# Reshaping a nanobody against a bacterial CARDB domain

The starting design was a 112-residue nanobody, modelled against the strands and adjoining loops of a bacterial CARDB domain-containing protein.

Target sequence: MSATIVFDEQVTFVTDPMNPCAGGDFTVFWQEKNVGEDASTDYQDIFDLDDEGSGDSQSLSCDPLVPGQSAMRSLTFNLPAGDYRMSLVINGSGPIDLGNVIVGECSTAVQQ

Starting nanobody: EVQLVESGGGLVQAGGSLRLSCVASGITLSRRLTAWYRQPPGNERDWVATIVSDLTQYADSVKGRFTVSRDNAKNTLYLQMNSLEPEDTATYYCWDMREDIWGQGTLVTVSS

Predicted starting complex, target first:
């Protein structure tokens, strides 16, 4: 029986930078926790960004978690301008909808 | 109108194989986050497998036995089920995350 690893809704999901722009790297951060009774093995997360069929999906190899243990995970993306729905698939759990992130044009920083 | 229609279910002996199909209309499946779920008799619906772009994940109970795939030309999602066990008996559903739309399901019965 593998562990039960869940997205930790008590910790704020964030991007860095908070307002990403096209062609620039941005990093998504989330926390997950083993709420099961057994330690996990190594596992995989998938993070997907989708704007009407465009976007990117990445997997992350994750070190095991013991019962009660939390970990912060991160992945870095570089995307064109768009409005991307974020989805997370954590080992042994179905997909989770994390809402949207808007990637704007970098010229918006010039208009301050 | 978005529709998902599953087929390929039936009666099979333990150790056997089946391939399920989910034909989509009203959406194009390529890249989309789609999944198979199953509902055993008298139980709740359980996640089985997810495919998004070229990435896949599986519930622990089916890893190594089931394979999810997609044929973009036919706009069809597949679930190849090998080494079937009586515990795999369930109604199998395909699901599209973006539209939050389910198929009507296809029954798989695995006899011992």
């Amino acid at each position: 029986m593998s562990a039960t690893i869940v997205f930790d809704e008590q910790v704020t999901f964030v991007t860095d930078p908070m307002n990403p722009c096209a062609g620039g790297d941005f990093t998504v951060f989330w926390q997950e926790k083993n709420v099961g009774e057994d330690a996990s093995t190594d596992y995989q997360d998938i993070f997907d960004l989708d704007d009407e069929g465009s976007g990117d999906s990445q997997s992350l190899s994750c070190d095991p978690l013991v019962p009660g243990q939390s970990a912060m995970r991160s992945l870095t993306f570089n995307l064109p301008a768009g409005d991307y729905r974020m989805s997370l698939v954590i080992n042994g759990s179905g997909p989770i909808d994390l809402g949207n992130v808007i990637v704007g044009e970098c010229s918006t920083a010039v208009q301050q | 109108e978005v529709q998902l229609v599953e087929s390929g279910g039936g009666l099979v002996q333990a150790g056997g194989s089946l391939r399920l199909s989910c034909v989509a209309s009203g959406i194009t499946l390529s890249r989309r986050l789609t999944a198979w779920y199953r509902q055993p008799p008298g139980n709740e619906r359980d996640w089985v497998a997810t495919i998004v772009s070229d990435l896949t994940q599986y519930a622990d109970s089916v890893k190594g036995r089931f394979t999810v795939s997609r044929d973009n030309a036919k706009n069809t999602l597949y679930l190849q089920m090998n080494s079937l066990e009586p515990e795999d008996t369930a109604t199998y559903y395909c699901w599209d995350m973006r539209e939050d739309i389910w198929g009507q399901g296809t029954l798989v019965t695995v006899s011992s």

All structures and binding effects described here were computed, and none was measured. Residues are numbered sequentially along each chain, without an antibody numbering scheme.

The nanobody covered two kinds of surface. At an acidic patch, its Arg31 (CDR1) formed salt bridges with target Asp48 and Asp50, and its Arg98 (CDR3) also paired with Asp50. Nearby, the target's Ile46, Val89 and Pro95 offered a hydrophobic surface. The binder's CDR2 lay over Ile46 and Val89, while its Leu33, Trp47, Trp95 and Met97 gathered around Pro95.

Each variant was made from, and compared with, the best design so far, called the parent.

## 1. Leucine in place of Met97

The binder's Met97, in CDR3, lay against target Ser87, Pro95, Ile96 and Asp97. With leucine there, computed binding went down. Leucine kept only the Pro95 contact, and binder Gln57 lost its hydrogen bond to the backbone of target Val89. Although similarly hydrophobic, the shorter, branched side chain probably lacked methionine's reach.

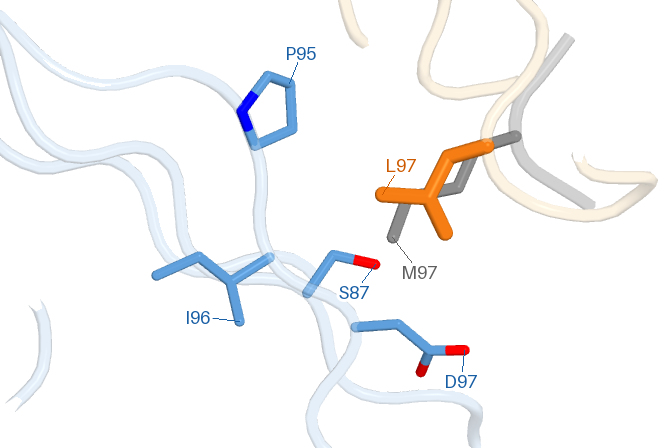
Leucine (orange) in place of the binder's Met97 (gray), with target Ser87, Pro95, Ile96 and Asp97 in blue. Throughout, dashed lines are the polar contacts of just the one model drawn; the description keeps to bonds found in a majority of the models.

## 2. Tyrosine in place of Met97

The same methionine, spanning target Ser87 and Pro95 through Asp97, became tyrosine. This mutation was predicted to be harmful. The ring touched target Arg85, Ser87 and Pro95, and binder Leu55 picked up target Ser59. Those gains apparently did not make up for losing contact with target Ile96 and Asp97.

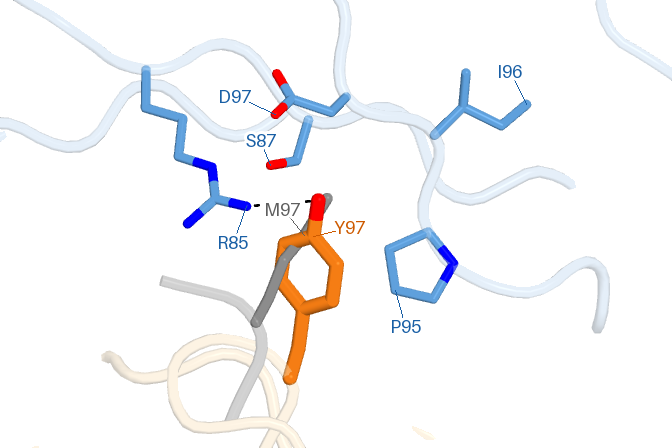
Tyrosine in place of Met97, beside target Arg85, Ser87, Pro95, Ile96 and Asp97.

## 3. Phenylalanine in place of Leu33

Leu33, in the binder's CDR1, rested on target Pro95. Predicted binding was far weaker with phenylalanine, and the complex could not be modelled reliably. Aromatic rings often stack well on proline, but with other binder side chains already around this one, there may have been no room.

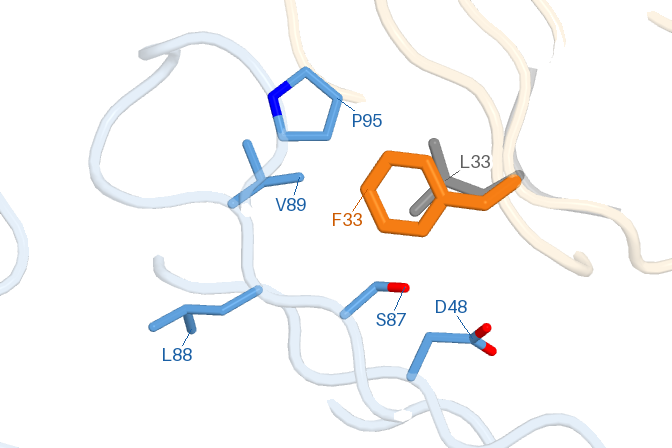
Phenylalanine in place of Leu33, near target Asp48, Ser87, Val89 and Pro95.

## 4. Alanine in place of Val52

The binder's Val52, in CDR2, sat against target Ile46 and Asp48. Trimming it to alanine was predicted to diminish binding. The variant's position on the target was uncertain, but removing valine's methyl groups plausibly left a gap in the packing.

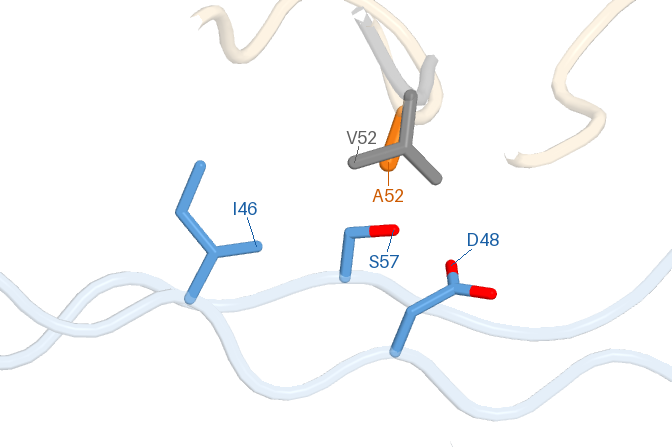
Alanine in place of Val52, with target Ile46, Asp48 and Ser57.

## 5. Valine, isoleucine and tyrosine at 31, 55 and 97

This variant put valine in place of Arg31, isoleucine in place of Leu55 and tyrosine in place of Met97. Besides its salt bridges, Arg31 had hydrogen-bonded to target Ser57 and the Gly53 backbone. Leu55, in CDR2, had covered target Ile46, Ser57 and Gln58, while Met97 had stretched toward target Asp97.

Computed binding went down sharply, and no dependable arrangement emerged. Losing arginine's charge at the acidic patch was a plausible cost, and tyrosine had already been unfavorable alone, but the individual shares could not be separated.

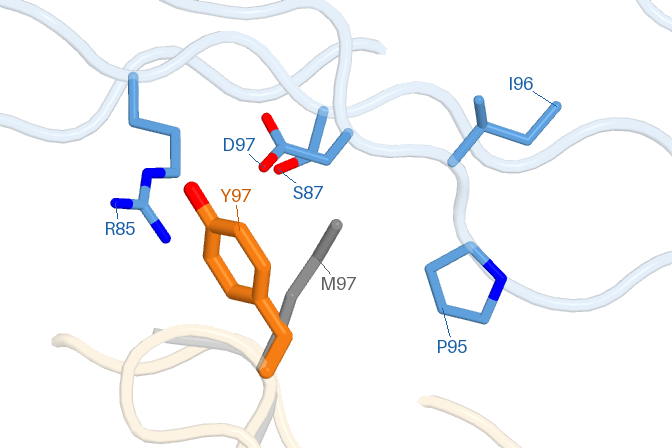
Tyrosine in place of Met97, with the variant laid onto the parent's pose near target Arg85, Ser87, Pro95 and Asp97.

## 6. Serines at 31 and 55, valine at 95

Here the binder received serine in place of Arg31, serine in place of Leu55 and valine in place of Trp95 in CDR3. The old residues had touched the target's acidic patch, Ile46 and Pro95, respectively. The variant was far inferior by the score and could not be placed with confidence. Shrinking all three side chains probably stripped away too much interface, though no single mutation could be blamed.

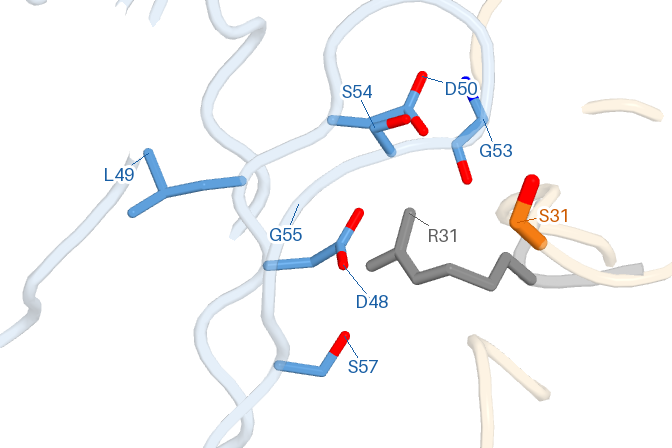
Serine in place of Arg31, overlaid on the parent's pose beside target Asp48, Asp50, Gly53 and Ser57.

## 7. Glycine, arginine and glutamate at 31, 53 and 57

This variant combined glycine in place of Arg31 with two CDR2 mutations, arginine in place of Ser53 and glutamate in place of Gln57. Arg31 had engaged the acidic patch, whereas Ser53 had only grazed target Ser57. Gln57 had touched target Ile46 and Val89 and hydrogen-bonded to the backbones of Gln44 and Val89.

Computed binding went up, and this variant became the parent.

Arg53 took over the salt bridges to target Asp48 and Asp50. It also lay along target Gly55, Asp56 and Ser57, hydrogen-bonding to Ser57 and the Leu49 backbone. Gly31 hardly reached the target, and Glu57 kept only its packing against Val89. The binder's framework Trp47 gained target Val89 and lost Ser93. Position 53 may have been a better place from which to reach the aspartates, but this variant alone could not assign the credit.

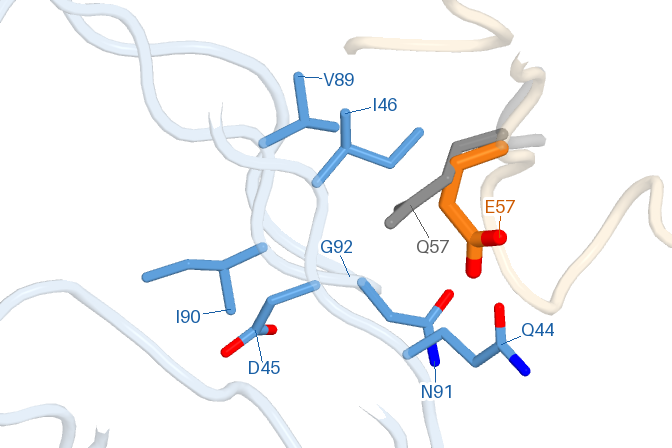
Glutamate in place of Gln57, among target Gln44, Ile46, Val89 and Asn91.

## 8. Leucine in place of Val52

In the new parent, binder Val52 leaned on target Asp48. Leucine was predicted to be very harmful and left no trustworthy model of the complex. Since alanine had also fared poorly, the likely explanation was a snug space suited to valine's size.

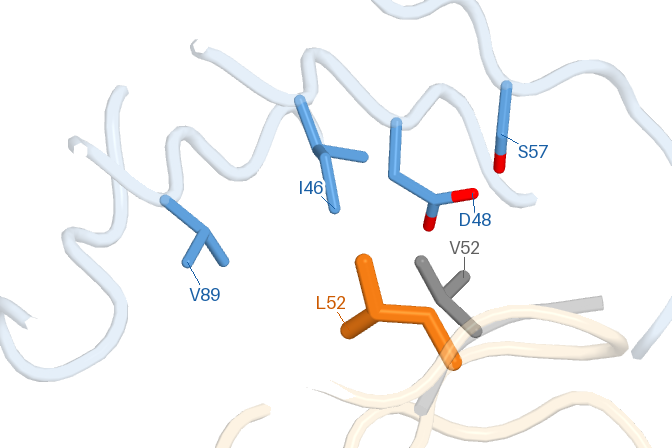
Leucine in place of Val52, near target Ile46, Asp48, Ser57 and Val89.

## 9. Threonine in place of Leu55

The binder's Leu55 lay across target Ile46, Ser57 and Gln58. With threonine, predicted binding was much weaker. The new contacts could not be established, but a shorter, more polar side chain would be expected to cover the hydrophobic Ile46 less well.

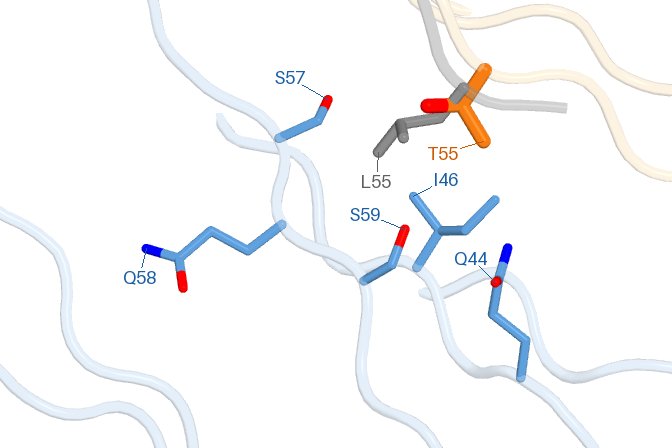
Threonine in place of Leu55, beside target Ile46, Ser57, Gln58 and Ser59.

## 10. Tryptophan, leucine and valine at 33, 53 and 55

The mutations were tryptophan in place of Leu33, leucine in place of Arg53 and valine in place of Leu55. These binder positions had met target Pro95, the acidic patch and Ile46, respectively. Together they were predicted to diminish binding greatly, and the binding mode was unresolved. Crowding at 33, lost charge at 53 and shorter reach at 55 could each have contributed.

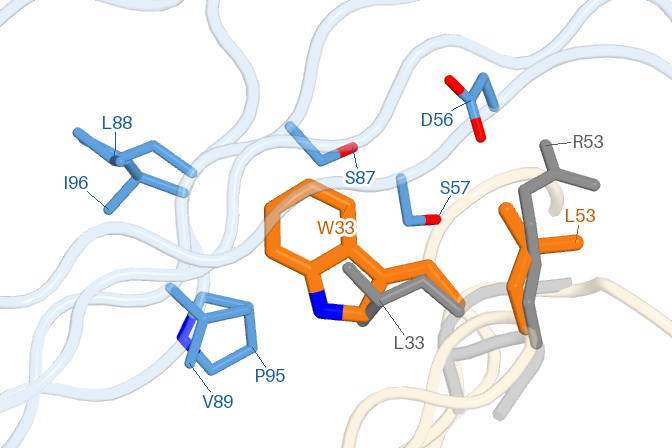
Leucine in place of Arg53 and tryptophan in place of Leu33, superimposed on the parent's pose with target Asp56, Ser57, Val89 and Pro95.

## 11. Serine in place of Arg53

The binder's Arg53, paired with target Asp48 and Asp50, reverted to serine. Computed binding went down. Serine merely brushed target Ser57, and the arginine's salt bridges and hydrogen bonds were gone. This mutation isolated Arg53, supporting the inference that its hold on the acidic patch mattered when position 31 was glycine.

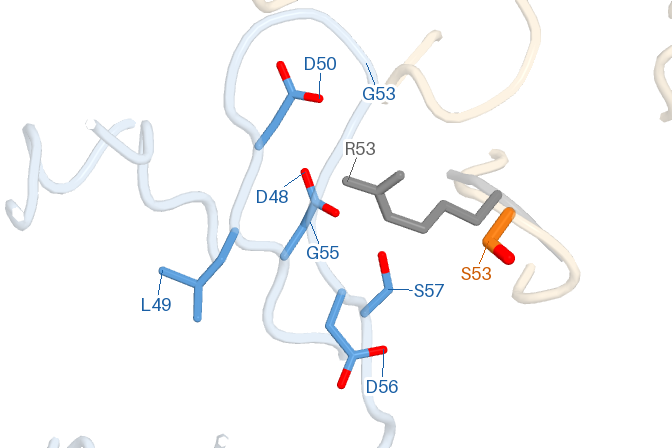
Serine in place of Arg53, with target Asp48, Asp50, Gly55 and Ser57.

## 12. Lysine, phenylalanine and valine at 50, 55 and 57

CDR2 received lysine in place of Thr50, phenylalanine in place of Leu55 and valine in place of Glu57. Thr50 and Glu57 had both touched target Val89, and Leu55 had covered target Ile46. Predicted binding was far weaker, with no reliable fit to inspect. A charge buried near Val89 or an oversized ring at 55 might have been responsible, but neither was tested alone.

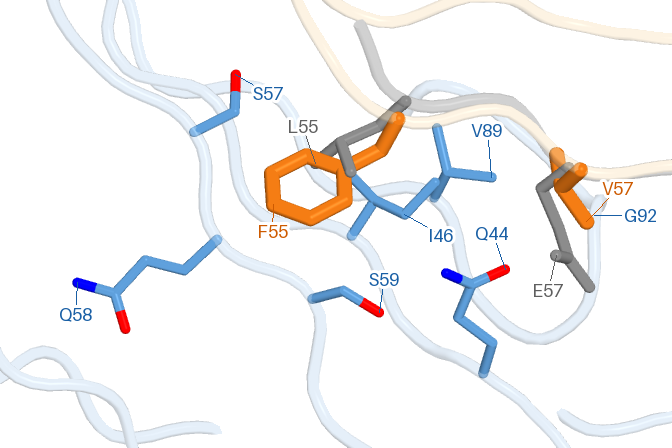
Phenylalanine in place of Leu55 and valine in place of Glu57, near target Ile46, Ser57, Gln58 and Val89.

## 13. Aspartate in place of Glu99

Glu99, in the binder's CDR3, made no persistent contact with the target. Aspartate, which has the same charge on a shorter side chain, was predicted to boost binding and was carried forward. It had no lasting target contact either, so the contacts did not explain the gain.

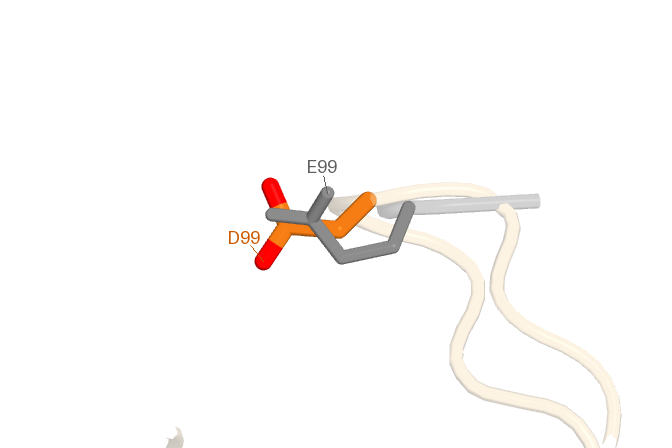
Aspartate in place of Glu99, with no target residue close enough to be drawn.

## 14. Valine in place of Leu33

Binder Leu33, still resting on target Pro95, was shortened to valine. The variant was inferior by the score. Valine touched target Pro95 and Asp48, but binder Trp47 lost its packing against target Val89 and Pro95, as did binder Arg53 against target Ser57. Leucine may therefore have helped seat the surrounding interface.

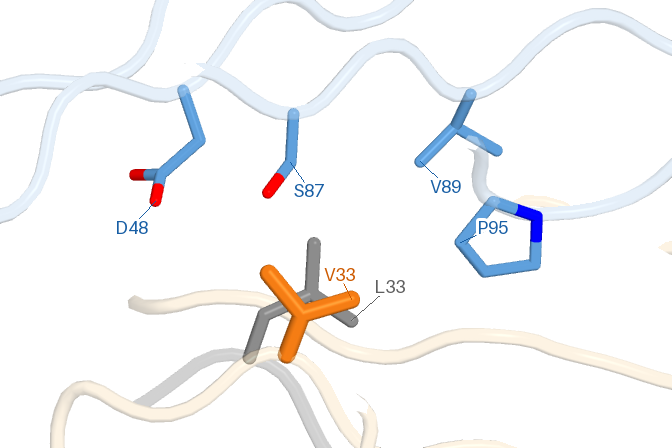
Valine in place of Leu33, with target Asp48, Ser87, Val89 and Pro95.

## 15. Arginine in place of Leu33

This mutation put a positive charge where the binder's leucine had met target Pro95, not far from the acidic patch. Computed binding went down steeply, and the model settled on no convincing complex. Despite the nearby aspartates, a long, charged side chain probably suited this compact hydrophobic site poorly.

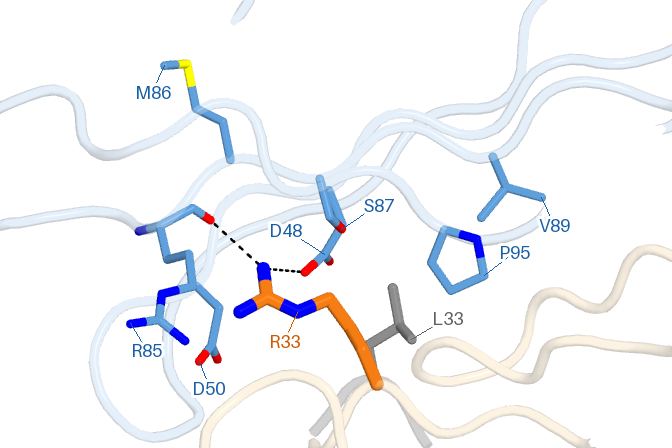
Arginine in place of Leu33, among target Asp48, Asp50, Arg85 and Pro95.

## 16. Lysine in place of Met97

The binder's Met97 still contacted target Ser87, Pro95, Ile96 and Asp97. Lysine was predicted to be helpful, and the variant became the parent.

Lys97 formed a salt bridge with target Asp97 and a hydrogen bond with Ser87, packing against both. It gave up Pro95 and Ile96 and sat near the like-charged target Arg85, while binder Arg98 lost a salt bridge to target Glu52. The new polar contacts apparently outweighed these costs. Lysine shares methionine's long, unbranched shape, which may explain why both reached Asp97 when leucine and tyrosine did not.

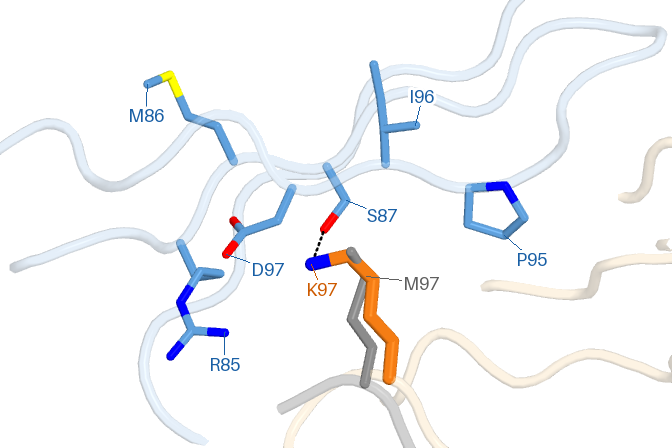
Lysine in place of Met97, beside target Arg85, Ser87, Pro95 and Asp97.

## 17. Lysine at 53, phenylalanines at 57 and 97

This variant had lysine in place of Arg53, phenylalanine in place of Glu57 and phenylalanine in place of Lys97. In the parent, Arg53 paired with target Asp48, Glu57 touched target Val89 and Lys97 paired with target Asp97.

The combination was predicted to be very harmful, and its placement remained uncertain. Phenylalanine cannot form a salt bridge, and lysine lacks arginine's broad hydrogen-bonding head. Either difference, or the added bulk at 57, could have mattered.

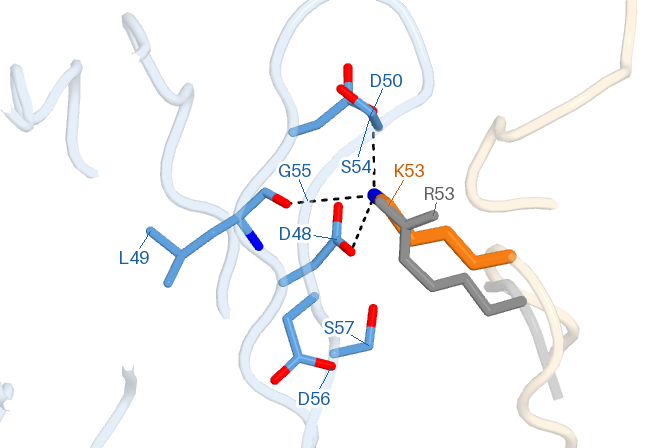
Lysine in place of Arg53, near target Asp48, Asp50, Gly55 and Ser57.

## The resulting design

Variant 16 was the best overall, with far stronger predicted binding than the starting nanobody. It carried glycine in place of Arg31, arginine in place of Ser53, glutamate in place of Gln57, lysine in place of Met97 and aspartate in place of Glu99. Its interface was modelled with confidence.

Final nanobody: EVQLVESGGGLVQAGGSLRLSCVASGITLSGRLTAWYRQPPGNERDWVATIVRDLTEYADSVKGRFTVSRDNAKNTLYLQMNSLEPEDTATYYCWDKRDDIWGQGTLVTVSS

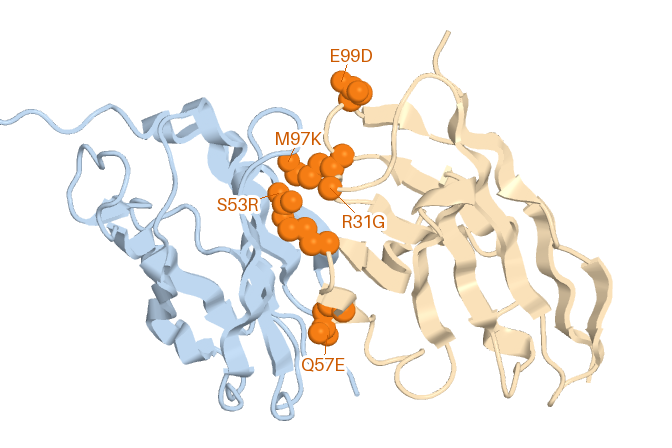
The whole final complex, with the target in pale blue, the binder in pale orange and the side chains that differ from the start as orange spheres.

## What this target wants from a binder

The predictions favored positive side chains positioned to meet the target's aspartates. In the final model, binder Arg53 paired with target Asp48, Arg98 with Asp50, and Lys97 with Asp97. At binder position 97, a long, flexible, positive side chain did best, and leucine and tyrosine both trailed methionine.

Alongside these charges, the predictions favored closely fitted aliphatic residues: binder Leu33 on target Pro95, Val52 against Asp48, and Leu55 over Ile46. Binder Trp47 and Trp95 completed the packing around Pro95, although neither was mutated alone. Aspartate was preferred to glutamate at binder position 99, for no evident reason.

The changes to avoid, by these predictions, were larger or smaller side chains at binder positions 33 and 52, a positive charge at 33, a small polar residue at 55, and removing Arg53 with nothing to take over its contacts at the acidic patch.